A binder to this flavoprotein domain-containing protein has to cover a nonpolar patch of proline, leucine and tryptophan while accommodating the acidic side chains and glycine-rich loop around it. All structures and binding effects described here are computed, and none has been measured.

Target sequence: MRRERGSWQQLWWDARMAPPVLYLLGSAAPPVLQAGTVVEEARRRGWDVCLGLTPTAADWLEDQLPQLEQTSGHPVRSRYKRPGRPDVWPPASVALVAPATFNTLNQWALGLTDKFVVGFAAEAIGKGIPLVTMPCVNAAYARHPQFPRSLATLRDAGVRVLYGEGGFVPNPPGRGRPDSYPWPLALEAASAALDTADGDGAAPHTAAADPAGARHARCVPGRTEHGRP

Starting minibinder, 84 residues: GRSYSLDDLSAMKTRADRRRLLDALQRGLSDSDLFSDREASEPGNALWVSMARTYFAAQERKVRRGRRLDEDDFDNFFDYFFGS

Folding the sequences together gives this model.
Amino acid sequence: MRRERGSWQQLWWDARMAPPVLYLLGSAAPPVLQAGTVVEEARRRGWDVCLGLTPTAADWLEDQLPQLEQTSGHPVRSRYKRPGRPDVWPPASVALVAPATFNTLNQWALGLTDKFVVGFAAEAIGKGIPLVTMPCVNAAYARHPQFPRSLATLRDAGVRVLYGEGGFVPNPPGRGRPDSYPWPLALEAASAALDTADGDGAAPHTAAADPAGARHARCVPGRTEHGRP
Amino acid sequence: GRSYSLDDLSAMKTRADRRRLLDALQRGLSDSDLFSDREASEPGNALWVSMARTYFAAQERKVRRGRRLDEDDFDNFFDYFFGS
Repeated sequence: MRRERGSWQQLWWDARMAPPVLYLLGSAAPPVLQAGTVVEEARRRGWDVCLGLTPTAADWLEDQLPQLEQTSGHPVRSRYKRPGRPDVWPPASVALVAPATFNTLNQWALGLTDKFVVGFAAEAIGKGIPLVTMPCVNAAYARHPQFPRSLATLRDAGVRVLYGEGGFVPNPPGRGRPDSYPWPLALEAASAALDTADGDGAAPHTAAADPAGARHARCVPGRTEHGRP
Repeated sequence: GRSYSLDDLSAMKTRADRRRLLDALQRGLSDSDLFSDREASEPGNALWVSMARTYFAAQERKVRRGRRLDEDDFDNFFDYFFGS
């Protein structure tokens, strides 16, 4: 059986076709409960997926964490790594923050980096990592004056915010809402963010000295344990 | 414990209905499977059942660990899935 031509082509494809890395960063809103399906779909679309969850979202998905790690091929993270530990994720090509709760969006916009997911997203702005977010907020939170300010802050920082037409809308019409969170639009936007970064001709940061994991060690237990009742 | 169907959950339109379920979960009175395997396999139900089972399993773990369930979080879950 002759396999030599196939072997050379496969090696060449592997070297040239390394998948882009998507950081899927989810907070505790009901669409995060679809995480397994979303990771599978992102992988079908050609992404190497690293799943990060806020602590509450990780609690919701606790029984599924082993399967989510197996499906993605990477550890699921909900915490900053301990100092001195090696990076466990490859560098991000795009970060998608979805679902983004009211709390997540406000903390991100204000630079409050207590949680790993938010801390990475905040630092990604300064690093120039392409960022997409899709909110998941109820109508009452959407009417709070901080909500539009946080969205504007993130948009001004270059984040693609998928809210309103072509994105998330509070109180979707009709009965039942589990299929109303437009995950396909979020994944399409992540792909577009990658294509725009590649097509700019601007060299992405050749990030030679700054793997994403190394800079995440800035987590300091600065909040006291009494900050939550 | 009590079993709940998708129809049962979708019929819980008021905070009072949802509070009664939350109180039952807090007391450990609803530790049965929420949905039958037949209901879970019906076309159009798989997403609802998967997400609901995941969420309620997390609430049950929280109760087993001695934590109080959050009524506002619970209402937000129902509002998202079934409407107000």

Each design is made from the best one so far, called the baseline, and compared with it.

The first swap, L47M, changes a leucine in binder helix 4 that rests against target Q34 and D179. Computed binding stays about the same, so the baseline stands. Methionine keeps only the Q34 contact, which suggests that touching D179 is dispensable.

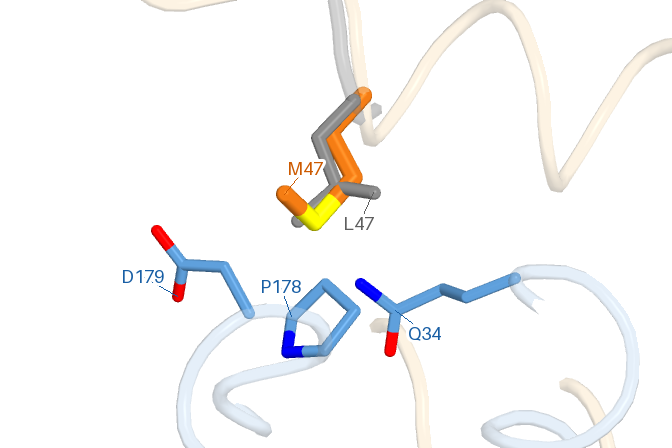
L47M beside target Q34, P178 and D179, with the old side chain gray, the new one orange and target residues blue. Dashes in these pictures mark polar contacts in a single prediction; the text follows the consensus of the predictions, so the two can differ.

A57K replaces a helix 4 alanine that grazes target D63. Predicted affinity is essentially unchanged. Despite the nearby negative charge, the lysine finds no lasting partner, probably remaining in solvent.

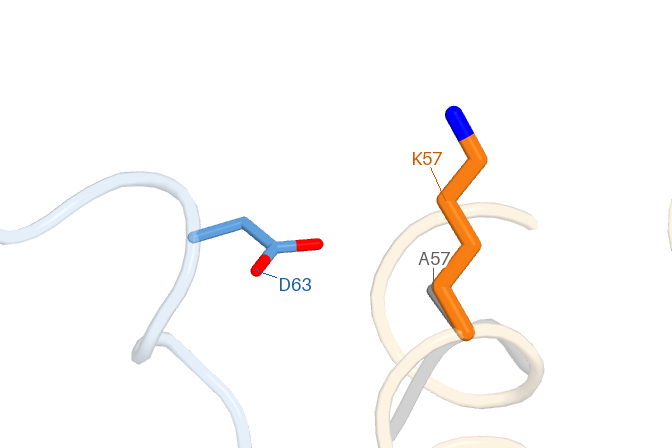
A57K near target D63.

In binder helix 5, Y80R replaces a tyrosine lying against target P30, P31 and C136. This design is predicted to bind about as well as the baseline. Arginine keeps P30 and hydrogen-bonds to the target A28 backbone. The binder shifts, gaining packing elsewhere while its R61 loses polar contacts, and these changes may cancel.

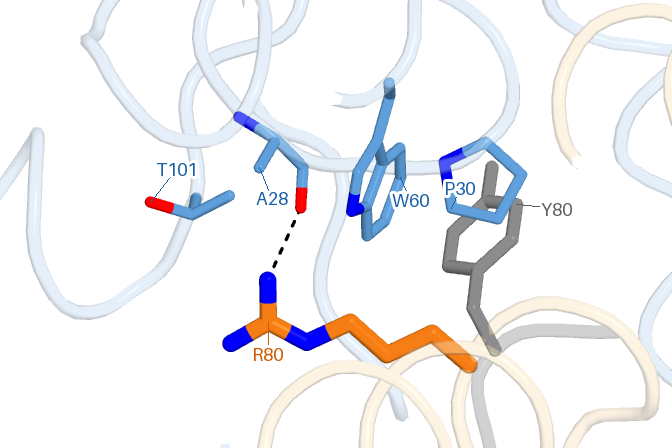
Y80R with target A28, P30, W60 and T101, the old binder overlaid on the new pose.

F81R changes the neighboring phenylalanine, which touches target P30 and P178. Computed binding again holds level. The arginine's backbone hydrogen-bonds to that of target R177, while binder W48 loses target P178. Binder F77 now covers target P30 and L33, perhaps compensating for the missing ring.

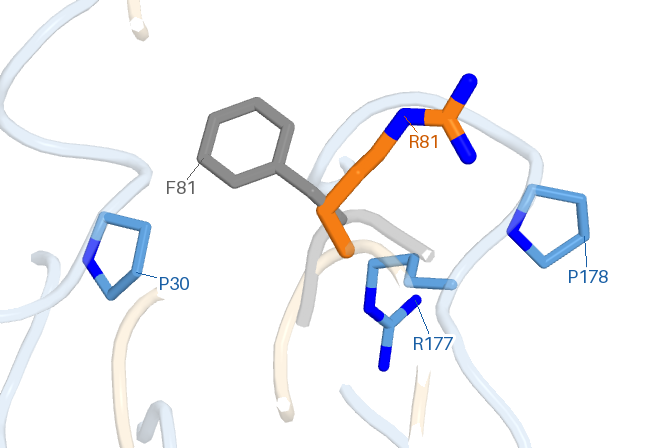
F81R with target P30, R177 and P178.

T54Q/N76T alters a helix 4 threonine that contacts target L33 and hydrogen-bonds to Q64, plus a helix 5 asparagine that brushes target N138. Predicted affinity decreases. Glutamine keeps the hydrogen bond but loses L33, and the new threonine only skims target A28. Lost nonpolar packing is a plausible cause, though neither swap is tested alone.

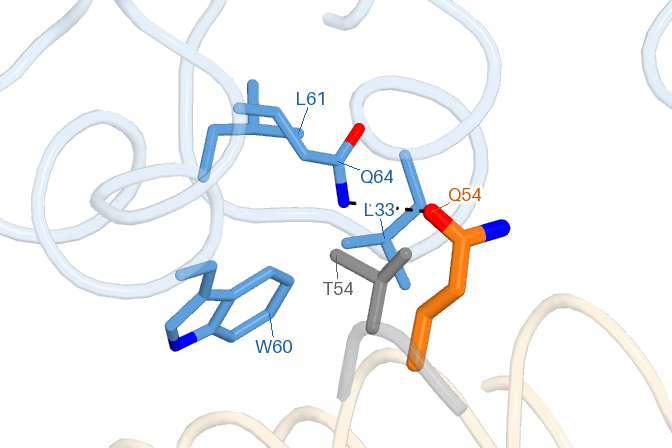
T54Q among target L33, W60, L61 and Q64.

L47N/M51E changes the leucine beside target Q34 and D179 and a helix 4 methionine spanning target P30, L33 and Q34. Computed binding goes down sharply. Asparagine makes only glancing contact, and glutamate loses P30. Together they likely weaken the hydrophobic packing and bring a charge where shedding water is costly.

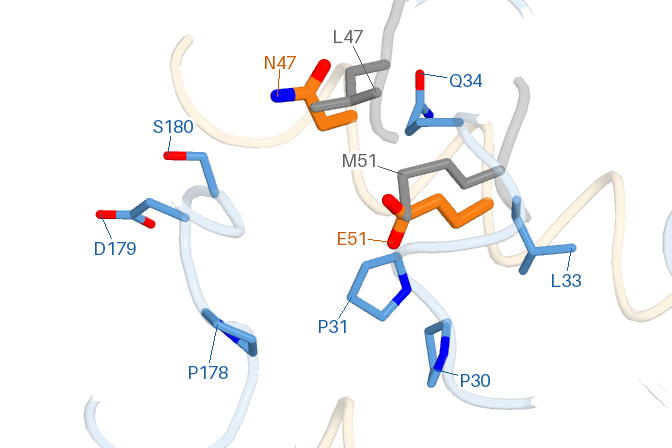
L47N/M51E with target P30, L33, Q34 and D179.

F81M revisits the binder phenylalanine between target P30 and P178. The swap is predicted to boost binding, and this design becomes the baseline. Methionine keeps P178, binder F77 takes over P30, and binder R67 forms a salt bridge with target D59. A flexible nonpolar chain may let its neighbors settle while preserving the proline contact that arginine gives up.

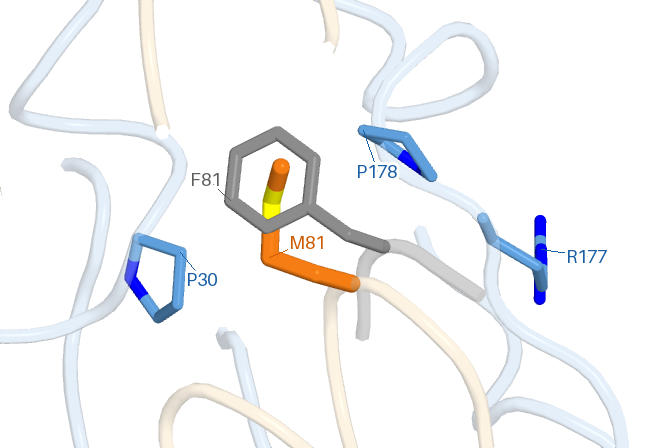
F81M with target P30, R177 and P178.

M51W/F77G replaces the methionine now touching target P30, L33, Q34 and P178, and the helix 5 phenylalanine on P30. The pair is expected to reduce affinity greatly. The binder cannot be placed reliably, so its new contacts are unknown. Tryptophan may be too bulky here, while glycine removes a ring and tends to destabilize helices.

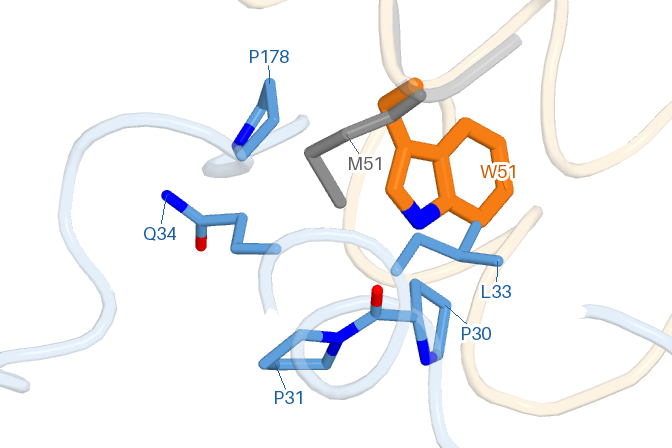
M51W overlaid on the earlier pose, with target P30, P31, L33, Q34 and P178.

K13E reverses the charge of a binder loop lysine that just reaches target G174. The design is predicted to bind worse. Glutamate has no persistent target contact, and the contacts do not explain the result.

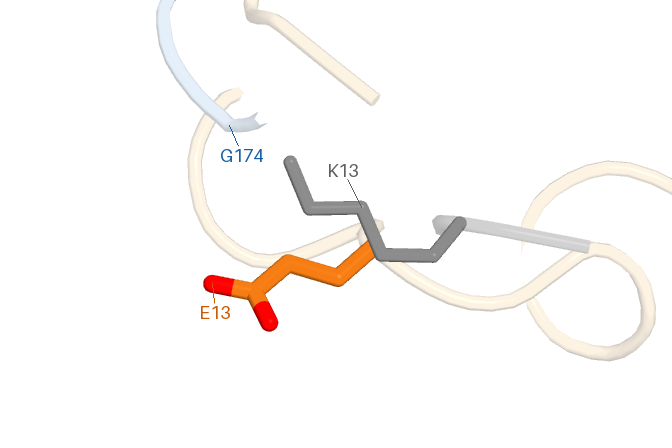
K13E near target G174.

A58S/F77Y adds a hydroxyl both to the helix 4 alanine against target W60 and to the phenylalanine against target P30. Computed binding goes down. Both residues keep their partners, but binder R67 loses its salt bridge. One or both hydroxyls may be poorly accommodated on these nonpolar surfaces.

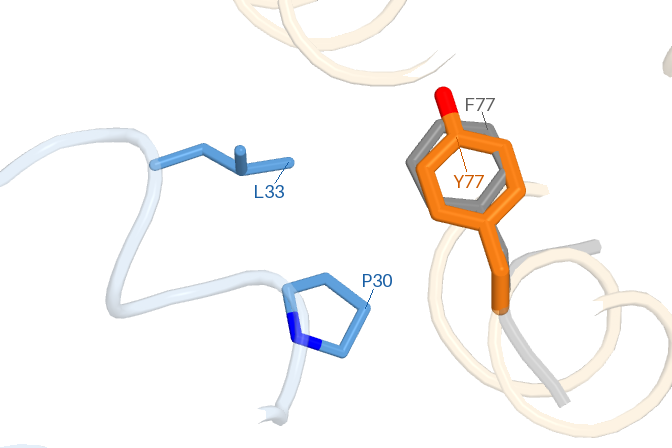
F77Y with target P30 and L33.

M12A/D73Q changes a binder loop methionine with no stable target contact and a helix 5 aspartate at the fringe of target W60. The combination is predicted to diminish binding. Glutamine lies against W60 and hydrogen-bonds to it, yet the R67 salt bridge disappears, as does a backbone hydrogen bond between binder Y80 and target R177. Those losses, or an effect of alanine within the binder, may outweigh the local gain.

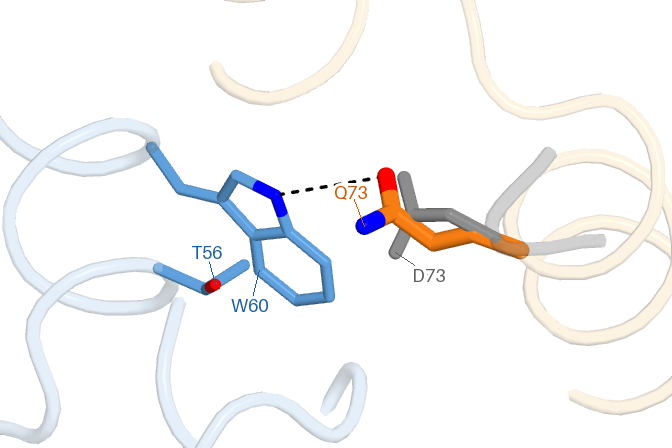
D73Q with target T56 and W60.

Y55V/S84Y replaces a helix 4 tyrosine resting on target W60 and the terminal serine, which grazes target G174. Predicted affinity decreases steeply. Valine still touches W60, while the new tyrosine only brushes target A139, N171 and P173. Binder L47 loses target Q34, and binder T54 loses target L33 and Q64, suggesting that helix 4 sits less snugly.

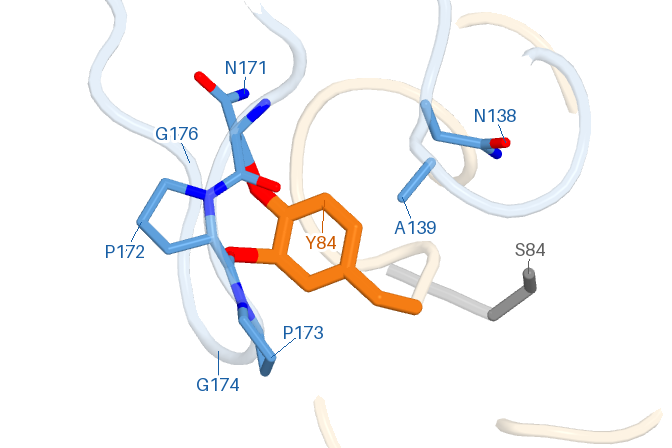
S84Y near target A139, N171, P173 and G174, the old binder overlaid on the new pose.

Y55L/A58Y alters the helix 4 tyrosine and alanine that both meet target W60. This design is predicted to bind far worse. Both replacements touch W60, and the new tyrosine also reaches target D59, but binder R67, F77 and Y80 lose contacts. Moving the bulk along the helix may disturb the fit around the tryptophan.

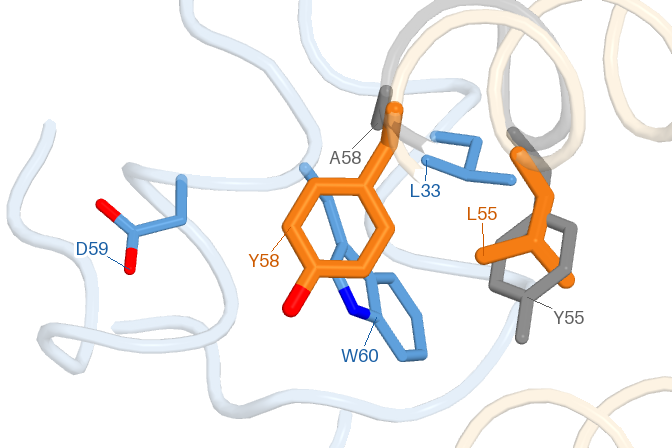
Y55L/A58Y with target L33, D59 and W60.

K13H/Q59F changes the loop lysine near target G174 and a helix 4 glutamine in marginal contact with target W60. Computed binding goes down by a large margin. Neither new side chain engages the target steadily, and the R67 salt bridge is lost, which seems too little to explain so large an effect.

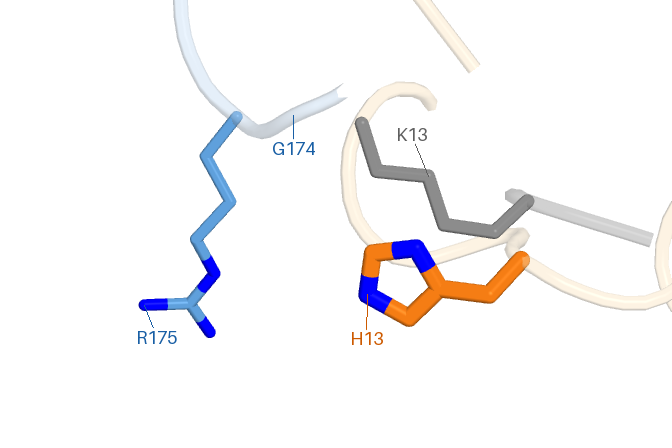
K13H near target G174 and R175.

W48V/D73E replaces a helix 4 tryptophan on target P178 and the aspartate at the edge of target W60. The pair is expected to enhance affinity, and both swaps join the baseline. Valine keeps P178 with less bulk, and the longer glutamate reaches W60. Either could help, but glutamine also reaches W60 in M12A/D73Q, so that contact alone guarantees no gain.

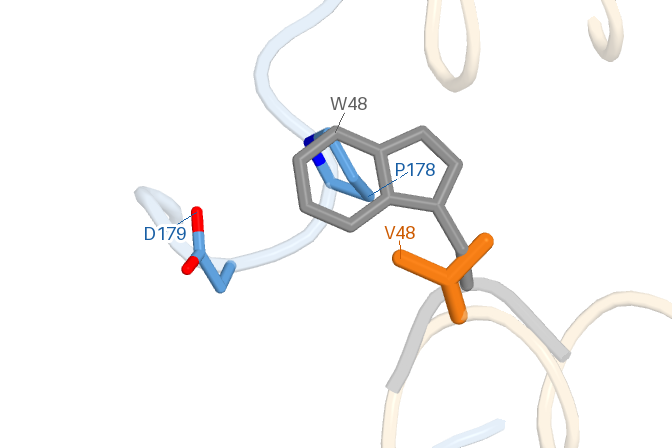
W48V with target P178 and D179.

The best design overall is W48V/D73E/F81M. It is predicted to bind far better than the start, and its interface is modelled with confidence.

Final sequence: GRSYSLDDLSAMKTRADRRRLLDALQRGLSDSDLFSDREASEPGNALVVSMARTYFAAQERKVRRGRRLDEDEFDNFFDYMFGS

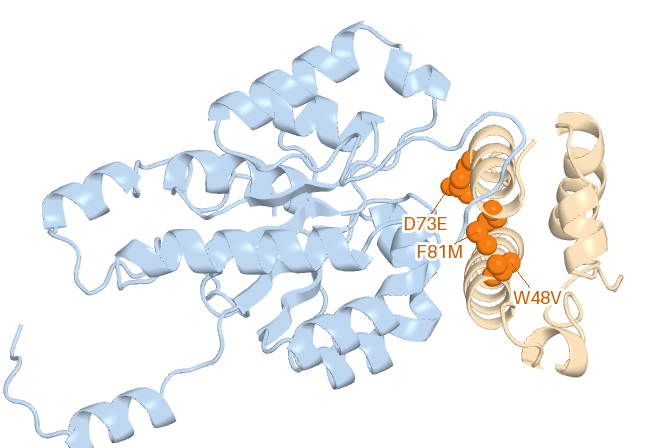
The final complex, with the target pale blue, the binder pale orange and side chains that differ from the start as orange spheres.

The predictions favor a binder whose helices 4 and 5 cover the target's nonpolar patch with well-sized side chains. On helix 4, leucine or methionine at 47 meets target Q34, M51 covers target P30 and L33, and valine suffices at 48 against target P178. Binder T54 combines packing with a hydrogen bond to target Q64. An aromatic Y55 and a small A58 fit target W60, while binder R61 and R65 pair with the acidic edge formed by target E62 and D63.

On helix 5, the favored arrangement places E73 against target W60, F77 on target P30 and L33, and a flexible M81 on target P178. Binder Y80 spans the target's prolines and hydrogen-bonds to its loop backbone, although arginine is tolerated there in the starting design.

The predictions disfavor designs with polar residues at 47 and 51, extra bulk at 51, 54 or 58, no ring at 55, or replacements for K13 or F77. Apart from K13E, these warnings come from paired swaps, so they apply more firmly to the combinations than to any single position.